Side-chain swaps in a minibinder against the transcription repressor NadR

The target is NadR from the Terrabacteria group, possibly a single domain of it: MSAGSGDARREKIMGALRGSESPLSGAALAERCGVSRQVVVTDIALLRTRGEKIVSTNRGYVLIADGPPPRPARLFKCRHTAEQTVDELTCVVDLGGCVEDVFVNHRVYGKVSSELGISSRRDVERFMAELASGVSAPLMEVTSGYHFHHVSAGSEEALDEVERALSERGYLAEPTDYEAATFS

The starting design is a minibinder of 72 residues: QLLARRRFDGGTVEVRQEGDTVYLTVHPDKPYSELTERQRARVRAKRNYALQQIIDRFGDSVEIDVDTEFAQ

Computed backbone of the complex, before any changes:
Amino acid sequence: MSAGSGDARREKIMGALRGSESPLSGAALAERCGVSRQVVVTDIALLRTRGEKIVSTNRGYVLIADGPPPRPARLFKCRHTAEQTVDELTCVVDLGGCVEDVFVNHRVYGKVSSELGISSRRDVERFMAELASGVSAPLMEVTSGYHFHHVSAGSEEALDEVERALSERGYLAEPTDYEAATFS
Amino acid sequence: QLLARRRFDGGTVEVRQEGDTVYLTVHPDKPYSELTERQRARVRAKRNYALQQIIDRFGDSVEIDVDTEFAQ
């Protein structure tokens, strides 16, 4: 018995769904596989029975990858004094956020960035001690206090709380259209 | 009714509800061929996260429309 033309076809469907940036219609999958739409409908049903998370939408099928969803993340443009850095970072981590990086939009060099991974008050303390030692300079010094962070958290609701808390402290700035298009 | 809009590196995801249909729209910042593979993976991950949130919130009570609109 060959691996079964049906088994190979179903793996072709999975490959198409994994690689697609858009929903794939039953017609598109049928054309790619050289079969009728009804064969694709049956194949999708078998794949679902197998545990594949294939969602039917008005425009076609979308595969949600196995495993837990990735942690949500959001870009924040920030501005504050150097003295306010501890409060900014502590606010984020206390709300369950992780400050993944810091970067600035340098007018000559473009995006200049550093990975941080600050997710606890202990991490904040270590980072601030490193800055105080003079080993690393804060990137925001080159842009009059403007800088960007990607912040991740366990939920979009947690990111909404982070956004609100930073806004209430006056630490958020509006990205320019260029920055919104380029750095998100 | 806008339910969510989230900006990320490589694009934006919006979720809107109109009657019994929930619209999930993905707005990459540029054509997928011009995004890095990391950015394309992030776009897919953000779409999938939003879609899972829609399923968790609405279950079978809504139709779902997913579309990708490139930046102009």

The site on the target combines exposed loops with a hydrophobic patch formed by the strand residues Val55, Val62 and Ile64. The binder's helix covers that patch with Asn48, Leu51 and Ile55, while its Arg44 and Arg47 reach the target loop containing Ser20 and Glu21. The binder's fourth strand runs beside another target loop, at Asn58 and Arg59, and its first strand and the following loop meet the end of the target chain around Ser184.

All structures and outcomes described here come from computation, and none was measured in an experiment. Each round makes one swap in the best design so far and is judged against that design.

Round 1 makes the swap Asp9Ile, in the loop after the binder's first strand, and computed binding goes up. The aspartate lies against target Phe183 and Ser184, with a backbone hydrogen bond to the latter. The isoleucine instead settles against target Ala73, Glu100 and His150, whose carbon-rich parts probably suit a nonpolar side chain better than an acid. Elsewhere, binder Gln39 and Tyr49 gain contact with target Glu115 and Pro70 respectively, while binder Asp65 loses touch with target Asn58. Ile9 is carried forward.

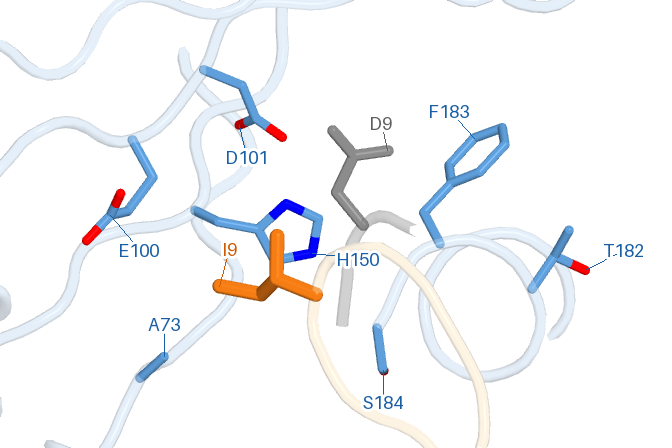
Asp9Ile, with the old side chain in gray, the new one in orange and target residues in blue, including Ala73, Glu100, His150, Phe183 and Ser184. The close-ups each come from a single predicted structure, whose polar contacts are dashed; a bond that most other predictions lack is treated as absent in the text.

Round 2 tries Asp67His on the fourth strand, and the variant ranks about level with the best design so far. Histidine still rests on target Arg59 but gives up the aspartate's salt bridge to it. The pose shifts too: among other changes, binder Arg6 gains a salt bridge to target Asp160 but nears the like charge of target Arg74, and binder Arg42 loses its bridge to target Glu100. These gains and losses may cancel. Asp67 stays.

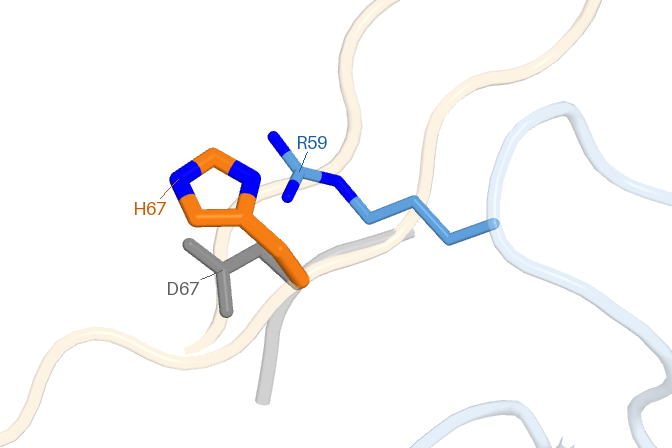
Asp67His beside target Arg59, with the old binder laid onto the new pose.

In round 3, Arg38Lys on the helix leaves predicted binding essentially unchanged. The arginine forms a salt bridge with target Glu115, whereas the lysine finds no lasting partner. The contact of binder Gln39 with target Glu115 and the bridge from binder Arg42 to target Glu100 also go. These particular pairings thus seem dispensable, perhaps because lysine still places a positive charge near the target's glutamates. The design keeps Arg38.

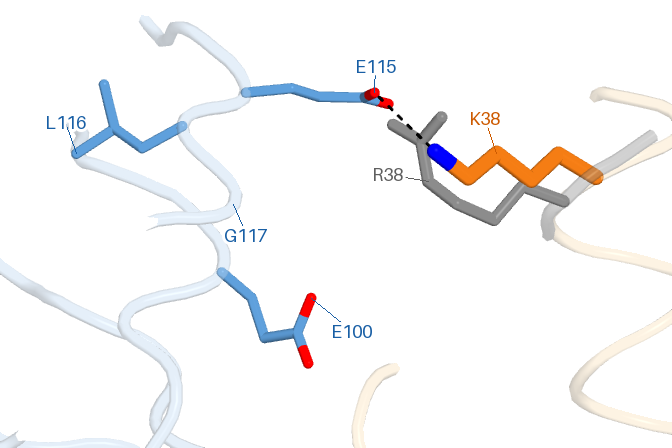
Arg38Lys with target Glu100, Glu115, Leu116 and Gly117.

Round 4 introduces Ile64Ala on the binder's fourth strand, and the variant scores far below the best design so far. The isoleucine's backbone is hydrogen bonded to that of target Asn58. With alanine, the model cannot place the binder reliably, so there are no new contacts to compare. Alanine can make the same backbone bond, which suggests an indirect effect: isoleucine branches at its beta carbon and favors strand geometry, and its bulk may hold this strand in position. The swap is dropped.

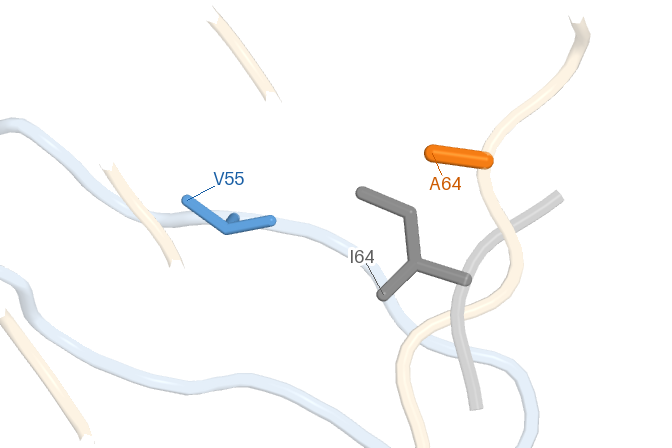
Ile64Ala near target Val55, with the variant laid onto the earlier design's pose.

Round 5 brings Thr21Tyr, on the binder's third strand, and computed binding holds about steady. Both side chains only graze target Asn58. A large aromatic ring apparently adds little at the rim of the interface when it finds no surface to cover. The binder retains Thr21.

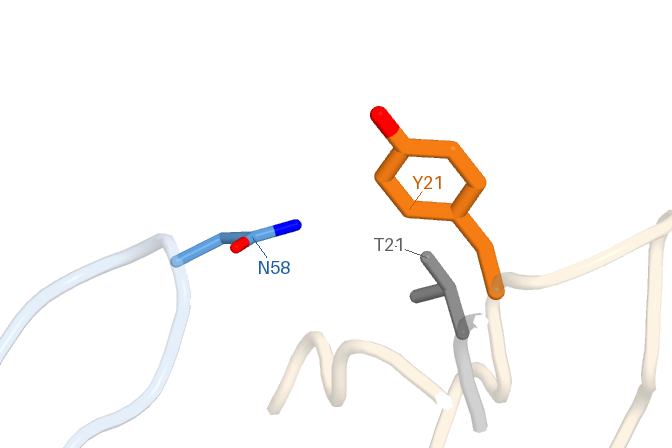
Thr21Tyr with target Asn58.

With Thr68Ser, on the fourth strand, the design of round 6 is predicted to bind worse. Threonine donates a hydrogen bond to the backbone of target Glu21, but serine hardly reaches that residue despite keeping the hydroxyl. Binder Asp65 regains contact with target Asn58, and binder Gln39 parts from target Glu115. Threonine's extra methyl group probably fills space and steadies the side chain against the target loop. Serine is not kept.

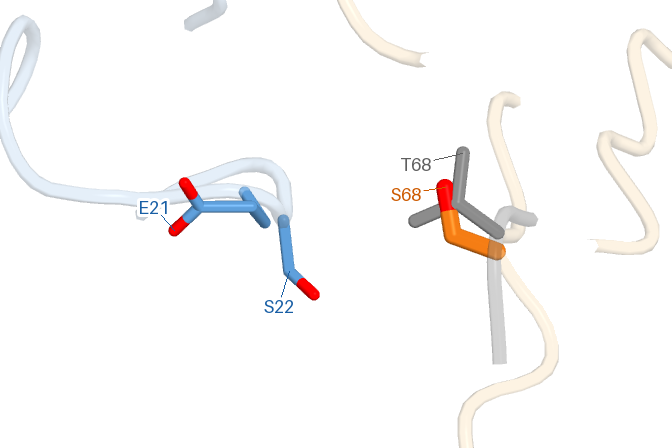
Thr68Ser beside target Glu21 and Ser22.

Round 7 tests Thr68Val at the same position, and the design ranks higher. Valine has nearly the shape of threonine, with a methyl in place of the hydroxyl, and it trades the hydrogen bond for close packing against target Glu21. The helix gains contacts as well: binder Val43 with target Glu21, binder Arg44 with target Ser20, and binder Arg47 with target Val62. Read alongside the serine result, this suggests that the branched shape matters more than the hydroxyl. Val68 joins Ile9 in the best design so far.

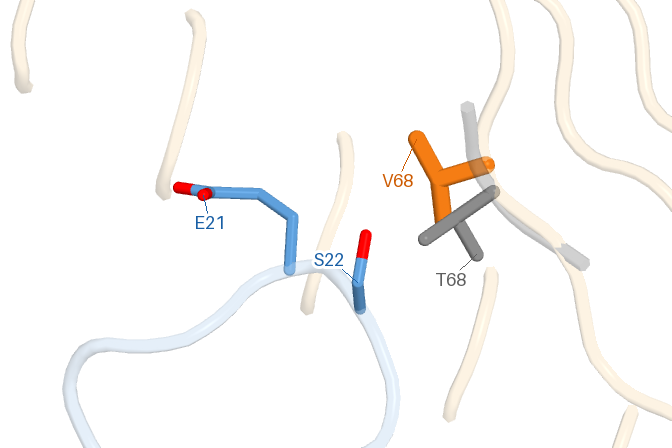
Thr68Val beside target Glu21 and Ser22.

In round 8 the swap is Asp65Glu, also on the fourth strand, and computed binding goes down. Aspartate sits against target Asn58 and Arg59 and forms a salt bridge with the arginine. Glutamate keeps its hold on that arginine but loses the asparagine, and binder Asp67 no longer packs against target Arg59. Since the charge is the same, the added methylene is the likely cause, disturbing a close fit around this loop. Asp65 remains.

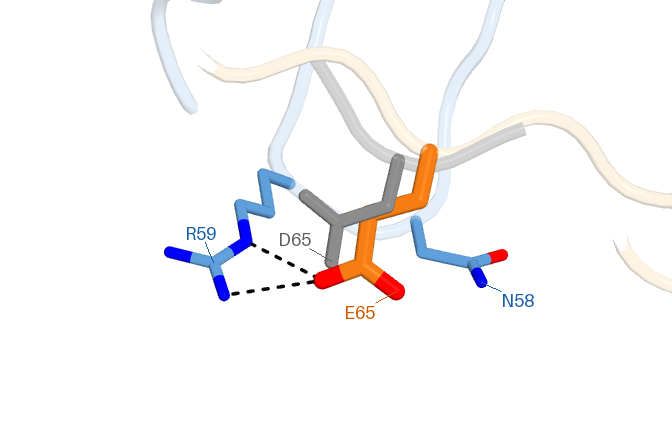
Asp65Glu with target Asn58 and Arg59.

Round 9 makes Val68Ala, which ranks far lower than the best design so far. Alanine loses valine's contact with target Glu21 and merely brushes target Arg59. Binder Arg40 and Val43 also come away from target Glu21, binder Arg44 loses its hydrogen bond to the backbone of target Arg18, and binder Glu37 ends up near the like charge of target Glu21. A new backbone hydrogen bond from binder Val66 to target Arg59 does not make up for this. Like serine, alanine seems too small to support the contacts around the loop, so Val68 stays.

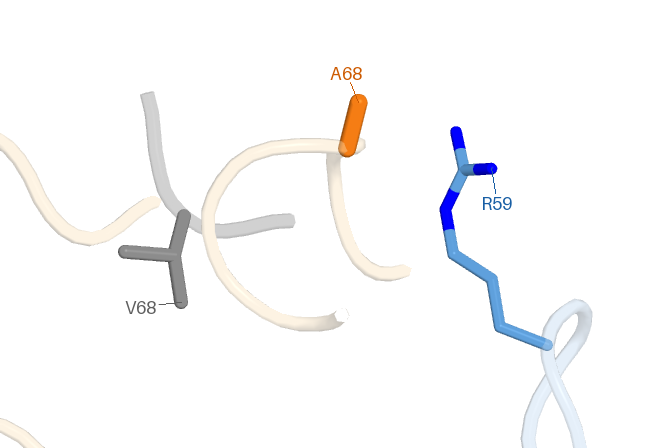
Val68Ala with target Arg59, the old binder superimposed on the new pose.

Asp65Asn, in round 10, makes the design less likely to bind, by the model. Asparagine is about the size of aspartate but neutral. The salt bridge disappears, only glancing contact with target Asn58 and Arg59 remains, and binder Asp67 again loses its packing on that arginine. Glutamate preserves the charge and asparagine the length, yet both fall short, so the position appears to need the two together. The aspartate is retained.

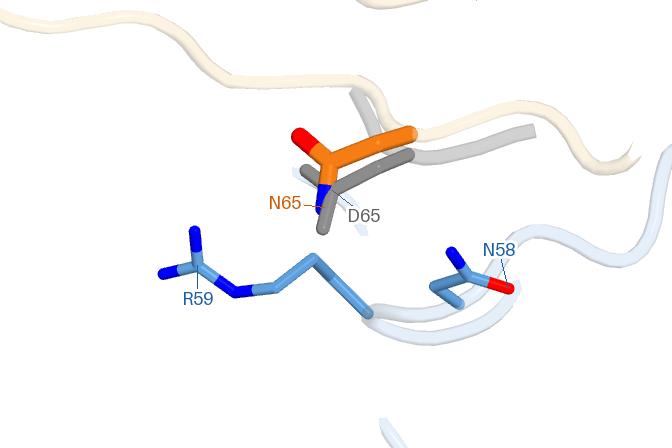
Asp65Asn with target Asn58 and Arg59.

Round 11 turns to the helix with Arg47Asn, and computed binding goes down sharply. The arginine makes hydrogen bonds to the backbone of target Ser20, Glu21 and Leu63 and lies against target Glu21 and Val62. The asparagine variant yields no trustworthy arrangement of the complex. Asparagine can donate hydrogen bonds, but it is uncharged and probably too short to span the target's loop and strand as arginine does. The swap is set aside.

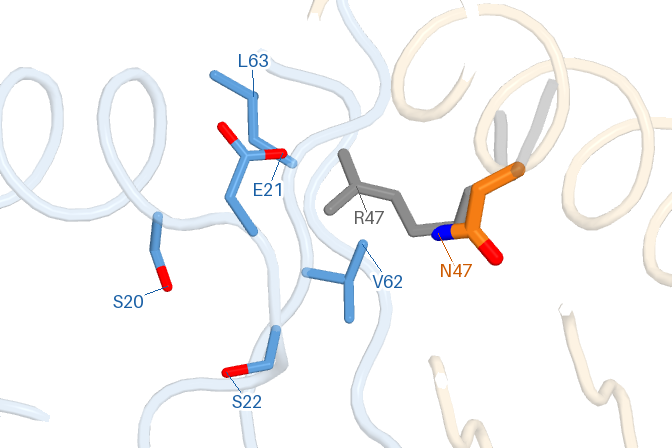
Arg47Asn among target Ser20, Glu21, Ser22, Val62 and Leu63.

Round 12 puts Arg47Val in the same place, and this variant is also predicted to bind far worse. Again the model finds no dependable pose. Valine might suit the nonpolar surface of target Val62, but its side chain can replace none of arginine's hydrogen bonds. Both swaps point to a need for a long side chain ending in a charged group that can engage backbone carbonyls. Arg47 stays.

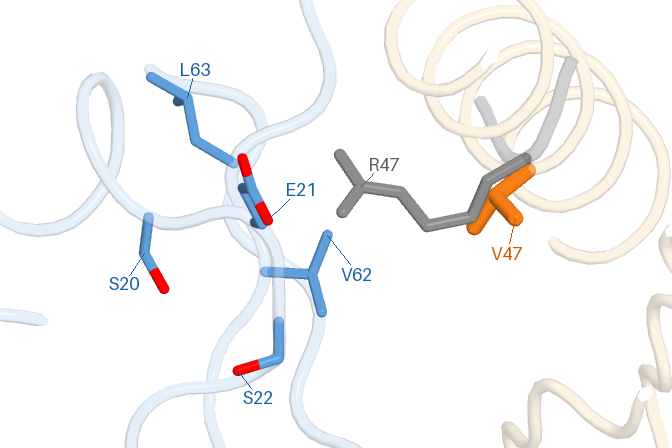
Arg47Val among target Ser20, Glu21, Ser22, Val62 and Leu63.

Round 13 repeats the binder swap Ile64Ala, now with Val68 present, and it once more scores far below the best design so far. The design with isoleucine has its backbone hydrogen bond to target Asn58, while the alanine variant cannot be placed with confidence. Valine farther along the strand evidently does not compensate for whatever support the isoleucine gives. The binder keeps Ile64.

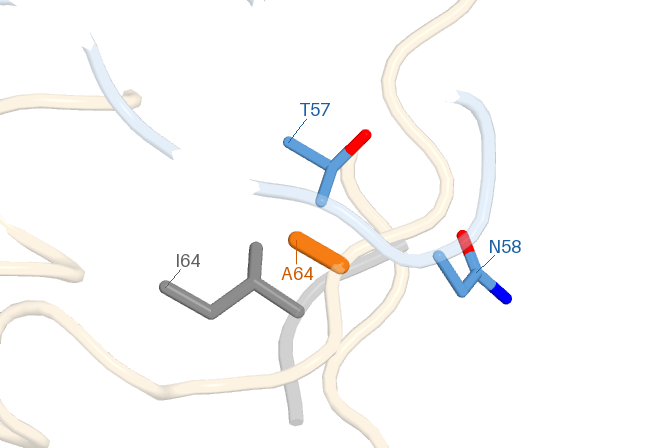
Ile64Ala beside target Thr57 and Asn58.

In round 14, Thr36Ser changes the loop just before the helix, and the design is predicted to bind better. Threonine has no consistent contact with the target, whereas serine forms a hydrogen bond to target Glu115. Binder Arg42 gives up a salt bridge to that same glutamate. Without the methyl group, the hydroxyl may turn more freely toward the carboxylate. The same chemical change lowers the ranking at binder position 68, which shows how much depends on the surroundings. Ser36 is carried forward with Ile9 and Val68.

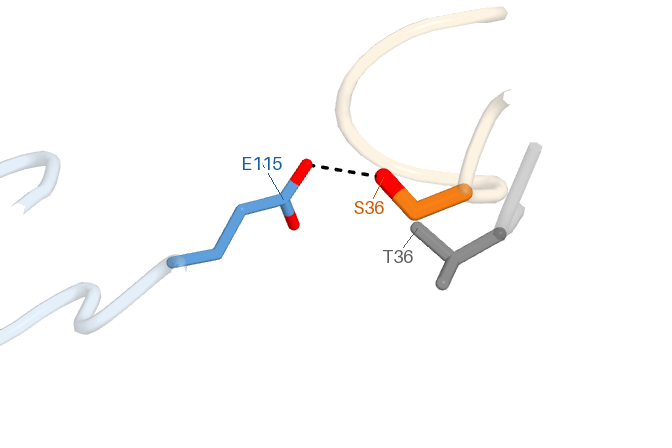
Thr36Ser with target Glu115.

Round 15 tries Phe8Met on the first strand, and the variant ranks lower. Either side chain makes only marginal contact with target Ser184, and the one loss is a hydrogen bond elsewhere, from binder Arg40 to the backbone of target Gly19. The local contacts do not explain the result, although the rigid ring may help support the binder's own fold. Phe8 is kept.

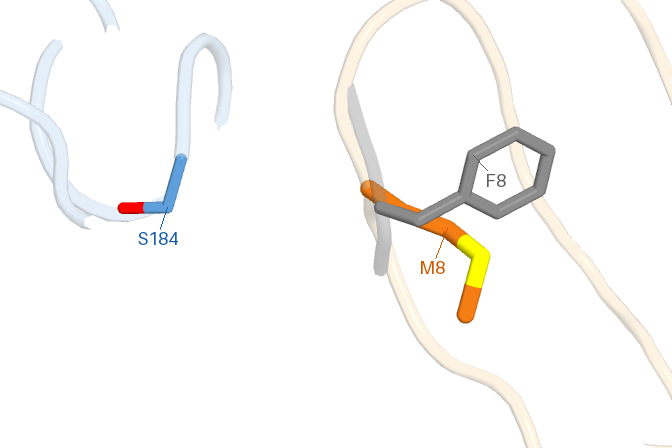
Phe8Met with target Ser184.

Round 16 makes Arg38Ser on the helix, and computed binding falls steeply. In the best design so far, this arginine forms a salt bridge with target Glu100. Serine holds no steady contact and the pose shifts, so that binder Ile9 and Arg42 both lose target Glu100 and binder Ser36 loses target Glu115. Lysine is tolerated in round 3 without a bridge of its own, so the need may be for a long, positive side chain near this acidic patch, though the two swaps are made in different designs. Arg38 remains.

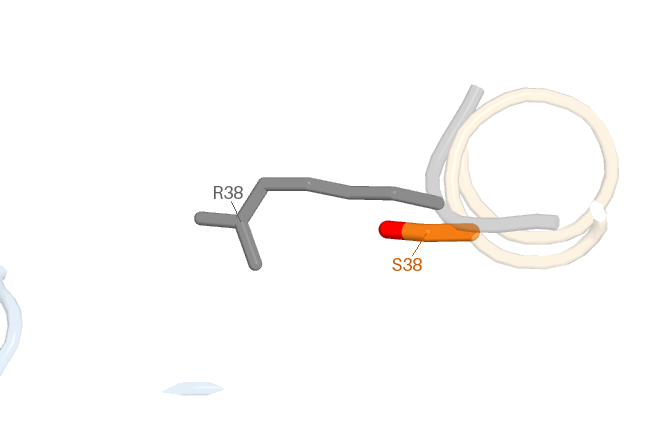
Arg38Ser, with the old binder laid onto the new pose and no target residue near enough to draw.

Glu63Leu, on the fourth strand, is the swap of round 17, and it scores below the best design so far. Glutamate forms a hydrogen bond with target Asn58. Leucine has no polar group to do so and finds no regular nonpolar contact in exchange, which plausibly accounts for the drop. The design keeps Glu63.

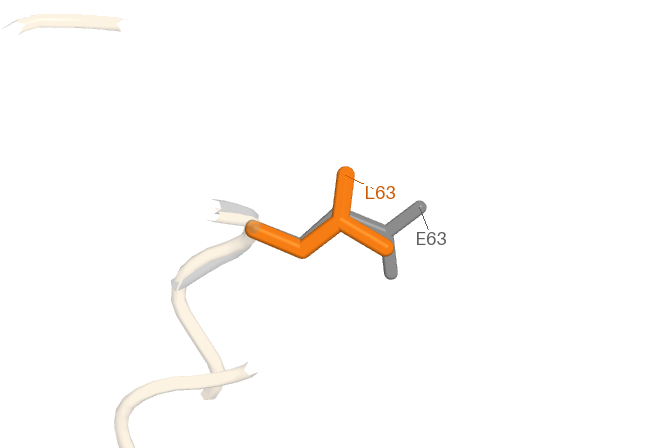
Glu63Leu, with the old binder superimposed on the new pose and no target residue close enough to show.

Round 18 introduces Lys46His on the helix, and computed binding goes up by a large margin. Lysine only skims target Pro70, whereas histidine packs against it. A flat aromatic ring often pairs well with a proline ring, and histidine has less flexibility to lose on binding than lysine. That is a plausible reason for the gain, though this contact alone may not explain its size. His46 is kept.

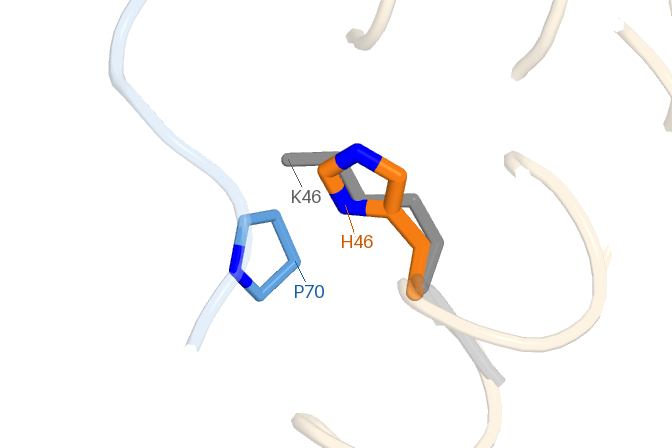
Lys46His with target Pro70.

The best design overall carries Asp9Ile/Thr36Ser/Lys46His/Thr68Val. It ranks far higher than the starting design, and its interface is predicted with confidence.

Its sequence is: QLLARRRFIGGTVEVRQEGDTVYLTVHPDKPYSELSERQRARVRAHRNYALQQIIDRFGDSVEIDVDVEFAQ

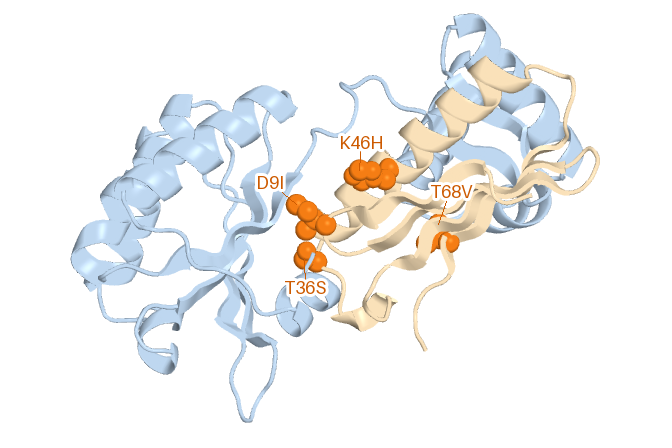
The whole final complex, with the target in pale blue, the binder in pale orange and the side chains of Asp9Ile/Thr36Ser/Lys46His/Thr68Val as orange spheres.

Against this target, the predictions favor a binder that grips the loop around target Glu21. That calls for arginine at binder position 47, reaching the target's backbone, and a beta-branched residue at 68, with valine ahead of threonine. Beside target Asn58 and Arg59, they favor a strand with isoleucine at binder position 64, the short acid aspartate at 65 and a hydrogen-bonding glutamate at 63. Binder Leu51 and Ile55 cover the hydrophobic patch in both the starting and final designs, although no swap tests them.

Around target Glu100 and Glu115, the model prefers nonpolar isoleucine at binder position 9, a small hydroxyl-bearing serine at 36 and a long, positive side chain at 38. Against target Pro70 it prefers a histidine ring at binder position 46. Binder positions 21 and 67 each tolerate the one swap tried. The predictions argue against lengthening or neutralizing binder Asp65, or putting leucine at 63 or methionine at 8, and most strongly against shortening the side chains at binder positions 38, 47, 64 and 68 to small residues.